# Designing a minibinder for a bacterial CYTH domain-containing protein

The target is a bacterial CYTH domain-containing protein, with this sequence: MAIEIERRFLVKPDAWHQLVSQQKLKGKRYVQGYLCMGEKAVIRVRIADTQAWITIKGKTSHATRTEFEYPIPVADAQQMLRLLTANTLIQKTRYHLATDEDGYWEVDVFHDENEGLIIAERELMLPGQFLILPEWIDREITEDPRFYNMNLALHPFKNWSHELKS

The starting design is a minibinder of 69 residues: QTPAEKMEKFLKHFREVLKEAEKEAEESGSGSSSIYLSKNGIVFVNLDALKILEKILEKRLERYEEEEQ

The site spans target strands bearing L35, C36, M37, I43, I54, I56, F68 and Y70, a loop with E39 and K40, and a helix with D76 and M80. The binder meets it with two helices and its second strand. All structures here are computer models, and each effect on binding is predicted from them, not measured. Every variant is made from, and compared with, the template, meaning the best design so far.

1. What happens with F14L in the binder's first helix and V45L in its second strand? The modelled interface improves greatly, and this variant becomes the template. F14 rested against target I43 and I56, which the smaller leucine only grazes. Position 45 keeps a light touch, moving from target L35 and C36 to C36 and G38, while binder F44 gains contact with target A86. These modest shifts do not explain so large a gain, and neither mutation can take the credit alone.

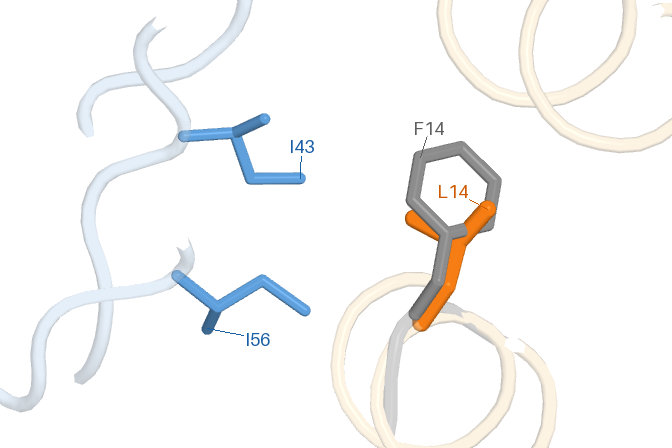
F14L beside target I43 and I56, with the old side chain in gray, the new one in orange and target residues in blue. Each close-up shows one of several predicted models, with close polar atoms joined by dashes; only those that persist from model to model count as bonds in the text.

2. How does the binder respond to S38G in a loop and A49S in its second helix? Its modelled interface deteriorates sharply, so the template stays. Glycine gives up the hydrogen bond from S38 to target E39. S49 still lies against target L84, but sets a polar hydroxyl beside a hydrophobic side chain, which may be a poor match.

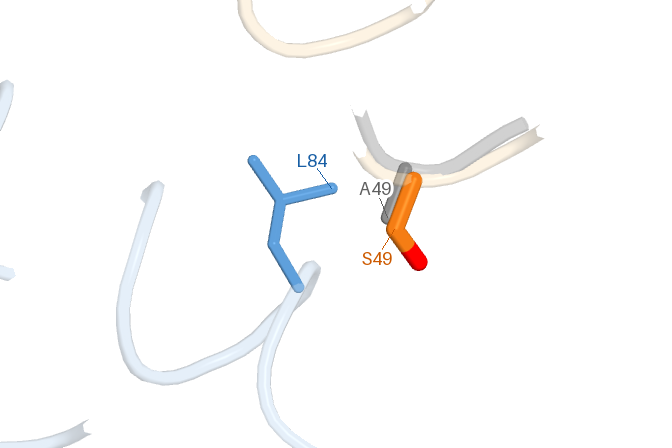
A49S next to target L84.

3. What about E20G in the first helix with L50V in the second? The modelled interface deteriorates severely, with no reliable placement of the binder, and both mutations are dropped. In the template, E20 forms a salt bridge with target K40 and L50 sits against target C36. Glycine and valine both favor helices less than the residues they replace, and valine has a shorter reach, so the fold or the packing could be suffering.

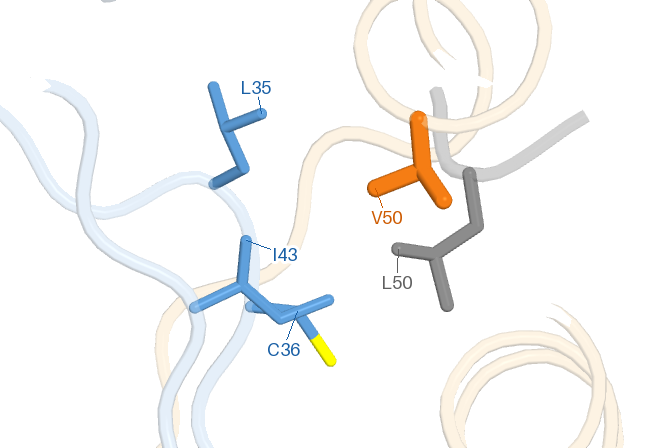
L50V with target L35, C36 and I43.

4. Where do the helix mutations E20P, A49V and Y64M lead? To a large deterioration of the modelled interface, and none is kept. The original residues meet target K40, L84 and Y70, respectively, but the variant's position is too uncertain to read new contacts. Proline is a plausible culprit because it interrupts a helix's backbone hydrogen bonding, though the other mutations may contribute.

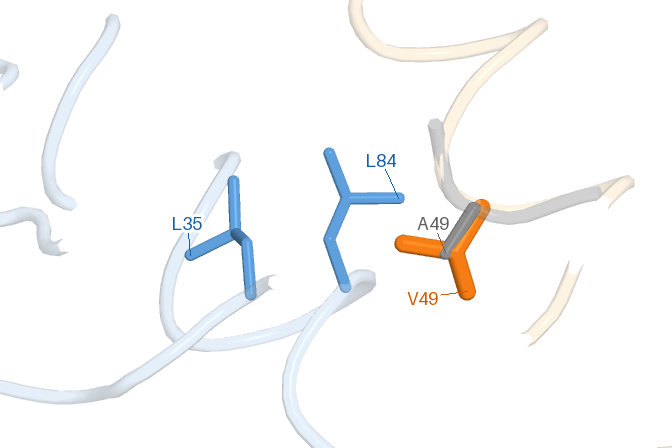
A49V near target L35 and L84.

5. What do K6E and E20D do in the first helix? They improve the modelled interface, and both enter the template. Position 6 leans on target Y70 with either charge, presumably through the carbon portion of its side chain. The shorter D20 only brushes target K40, so the former salt bridge appears dispensable. The contacts leave the gain itself unexplained.

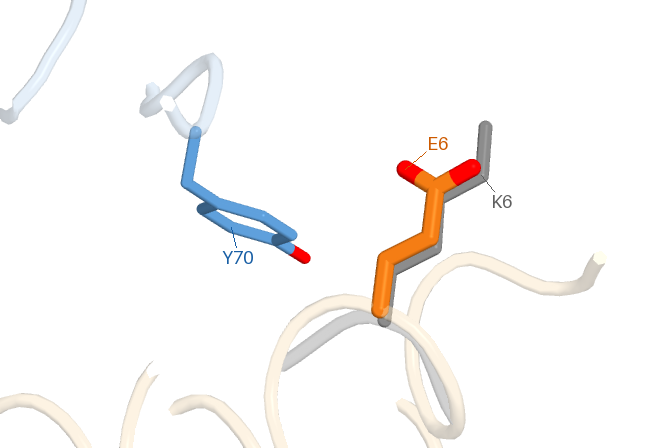
K6E beside target Y70.

6. How does N40D in the binder's loop fare alongside I56M in the second helix? The modelled interface is essentially unchanged, and the template stands. Flexible methionine settles against target Q79 and M80, which isoleucine hardly reached. Meanwhile, D40 loses asparagine's faint contacts with target E39 and K59, and binder E24 comes close to the like-charged target E39. Better packing and less favorable charges may be cancelling out.

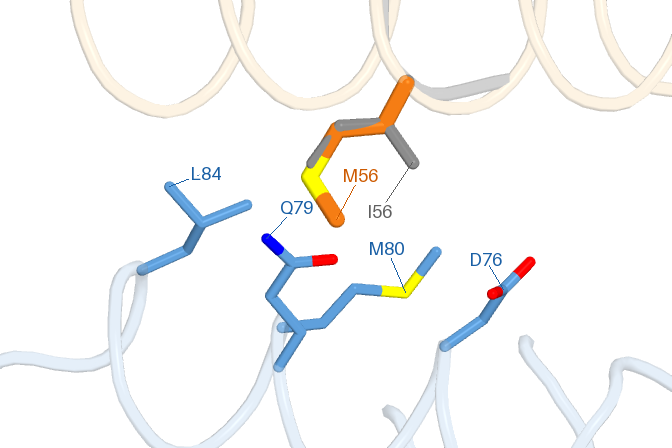
I56M among target D76, Q79, M80 and L84.

7. What if S38G and I56M are combined with F44H in the second strand? The modelled interface improves, and all three are carried forward. H44 preserves the backbone hydrogen bond to target M37 and the packing against M37 and A86, while adding target L154. Its smaller, more polar ring may suit this strand edge. M56 again fits against target Q79 and M80. Target E39 loses hydrogen bonds from binder S38 and Y36 but gains one from the backbone of binder K39. The credit cannot be divided, although glycine's acceptance here casts more suspicion on A49S in variant 2.

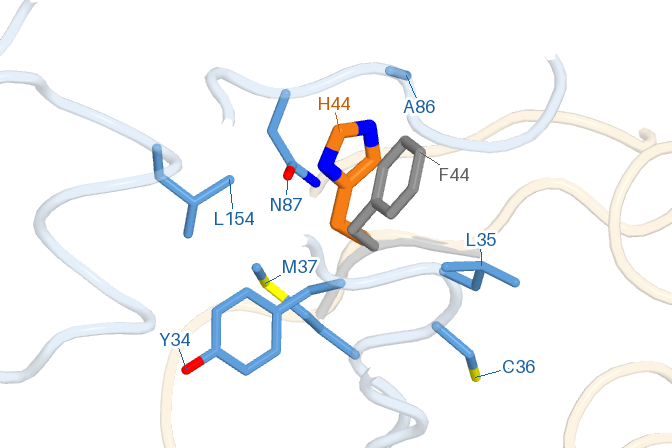
F44H with target residues including M37, A86 and L154.

8. What comes of G38E in the loop and I52M in the second helix? The modelled interface deteriorates, and neither is retained. Position 52 contacts target L84 before and after. E38, however, finds no stable partner, binder K39 loses its backbone bond to target E39, and binder V43 leaves target G38. Binder F10 and I42 pick up target T55 and H155, but adding an acid near target E39 may unsettle the loop.

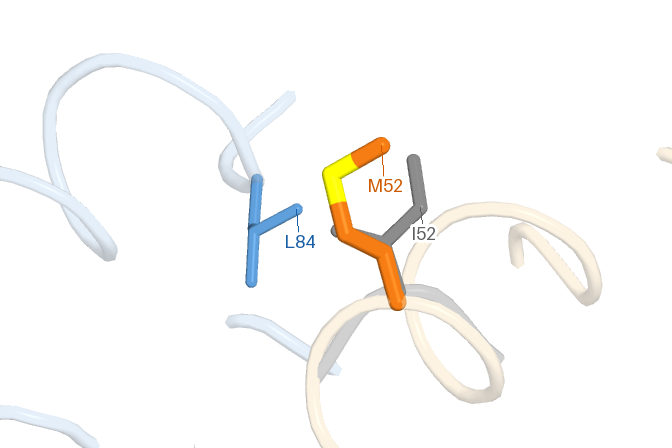
I52M next to target L84.

9. How do M7F and L53Q, one in each helix, play out? The modelled interface deteriorates drastically, leaving no trustworthy bound arrangement, and the template is unchanged. M7 lay against target Y70, while L53 occupied a hydrophobic pocket lined by target L35, I43, I54, M80 and L84. Burying glutamine's polar amide there is probably costly, though the bulkier F7 could also interfere.

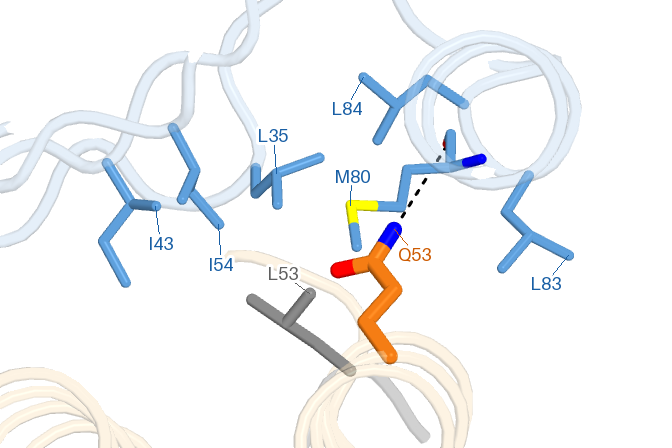
L53Q amid target L35, I43, I54, M80, L83 and L84.

10. What is the effect of E6A in the first helix with L45M in the second strand? The modelled interface holds about level, so neither is adopted. Even alanine reaches target Y70, suggesting that position 6 needs no particular charge. M45, like leucine, merely skims target C36, M37 and G38. Elsewhere, binder Y36 regains its hydrogen bond to target E39 as binder V17 loses touch with target I43.

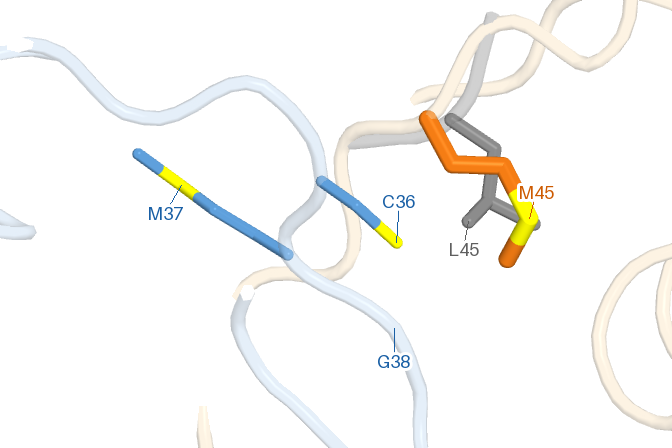
L45M alongside target C36, M37 and G38.

11. What follows from F10M in the first helix and L53V in the second? A steep deterioration of the modelled interface follows, and the variant, which cannot be placed with confidence, is set aside. F10 spread its ring across target I54, I56, F68 and Y70, and L53 filled the pocket between the target's strands and M80. Both replacements are hydrophobic, so size and shape seem to matter at one or both positions.

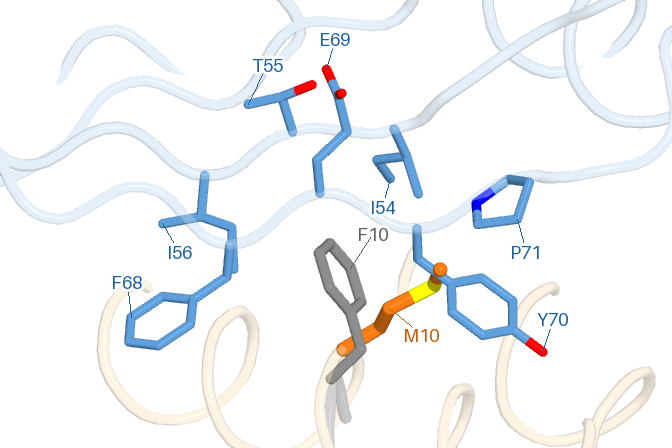
F10M with target residues including I54, I56, F68 and Y70, the variant overlaid on the earlier design's pose.

12. And L45F in the second strand, paired with L61K in the second helix? The modelled interface improves, making this the new template. Phenylalanine packs against target C36 and G38, where leucine made only glancing contact, and binder F10 adds target T55. A broad ring may cover the backbone left exposed at the target's glycine. Position 61 has no lasting target contact in either form, so L45F is the likelier cause, although it is not tested alone.

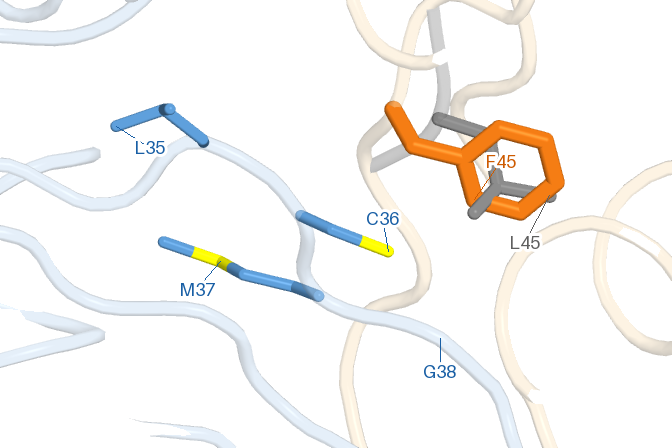
L45F beside target L35, C36, M37 and G38.

13. What happens when the second helix takes A49L and Y64L? The modelled interface stays much the same, and the template is kept. L49 contacts target L84 as alanine did, so there seems to be room for a larger hydrophobic residue. L64 nearly loses tyrosine's contact with target Y70, while binder F10 gains target E69 and binder H44 hydrogen-bonds to target N87. These changes may offset one another.

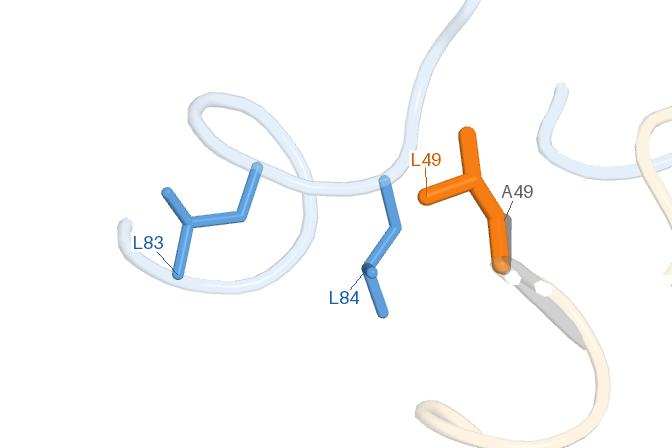
A49L near target L83 and L84.

14. How about H44F and F45S in the second strand, plus E66A in the second helix? With these the modelled interface deteriorates, and all are discarded. F44 keeps the backbone bond to target M37 but loses target L154. The small S45 leaves target G38 and scarcely reaches C36. Since position 66 makes no steady contact either way, reduced packing along the strand is the probable explanation.

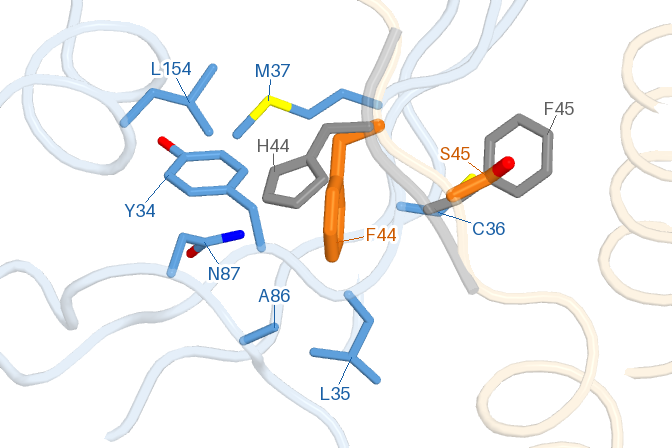
H44F and F45S with target residues including C36, M37, A86 and L154.

15. What do Y36R in the first strand and L53K in the second helix bring? The modelled interface deteriorates heavily, no dependable pose emerges, and the template remains. Y36 only brushed target E39, whereas L53 was lodged in the hydrophobic pocket. Lysine would bury a charge there. Each replacement of L53 accompanies a large loss, which points to a need for leucine, although each comes with a second mutation.

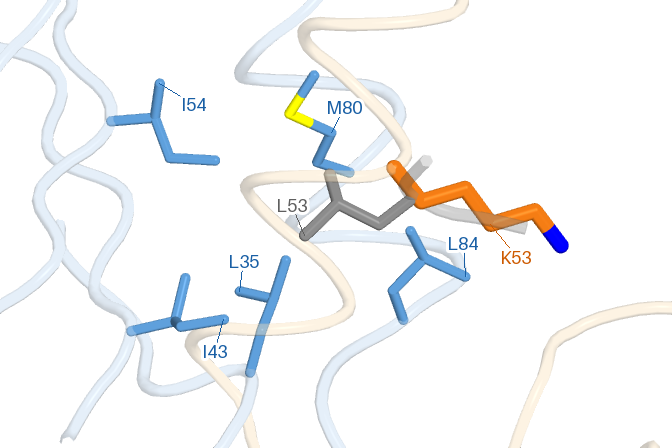
L53K among target L35, I43, I54, M80 and L84, the variant superimposed on the earlier design's pose.

16. What results from F10T in the first helix and V43I in the second strand? The modelled interface deteriorates greatly, and neither is taken up. T10 retains target Y70 but loses I54, T55, I56 and F68. The helix seems to shift: binder P3 and M7 leave target Y70, binder K9 meets it, and binder H13 replaces V17 against target I56. Binder I43 only grazes target M37 and G38, where valine sat against G38 and E39. Losing the aromatic ring probably does most of the damage.

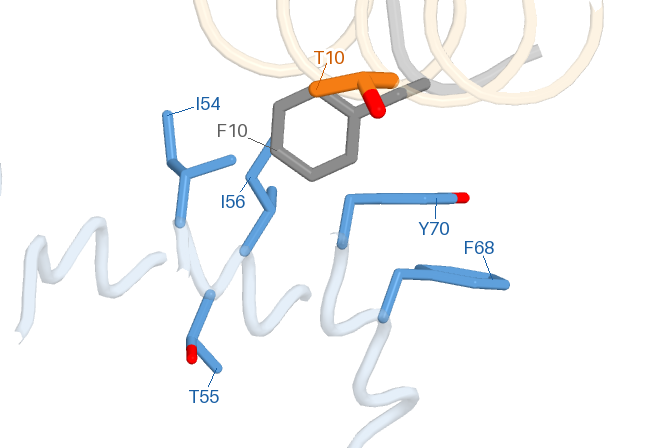
F10T facing target I54, T55, I56, F68 and Y70.

The best design is variant 12, whose modelled interface is confidently predicted and greatly improved over the start. It carries K6E, F14L, E20D, S38G, F44H, V45F, I56M and L61K, giving this sequence: QTPAEEMEKFLKHLREVLKDAEKEAEESGSGSSSIYLGKNGIVHFNLDALKILEKMLEKRKERYEEEEQ

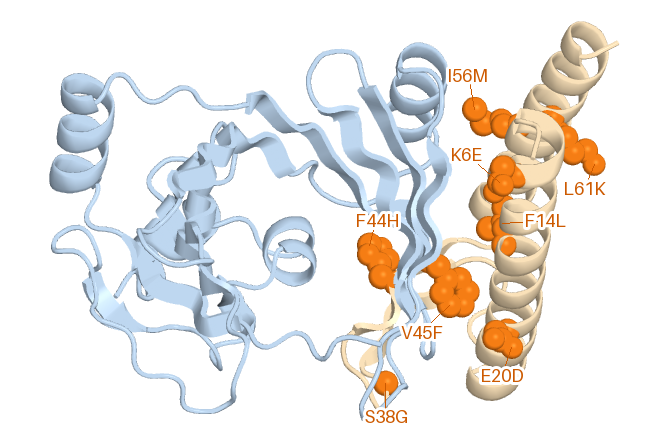
The whole final complex, with the target in pale blue, the binder in pale orange and side chains that differ from the start as orange spheres.

For this target, the predictions favor a binder with two hydrophobic anchors: an aromatic F10 over target I54, I56, F68 and Y70, and L53 in the pocket beside target M80. They also favor a strand paired with the backbone of target M37, carrying histidine at binder position 44 and phenylalanine at 45. In support, the best design sets nonpolar residues 49 and 52 against target L84, M56 against target Q79 and M80, and R60 in a salt bridge with target D76. Binder position 6 appears tolerant, and position 20 needs no salt bridge. With the caution that every mutation is tested in combination, the predictions argue against shrinking either anchor, putting polar side chains at binder positions 45, 49 or 53, adding acids near target E39, and placing glycine or proline within the first helix.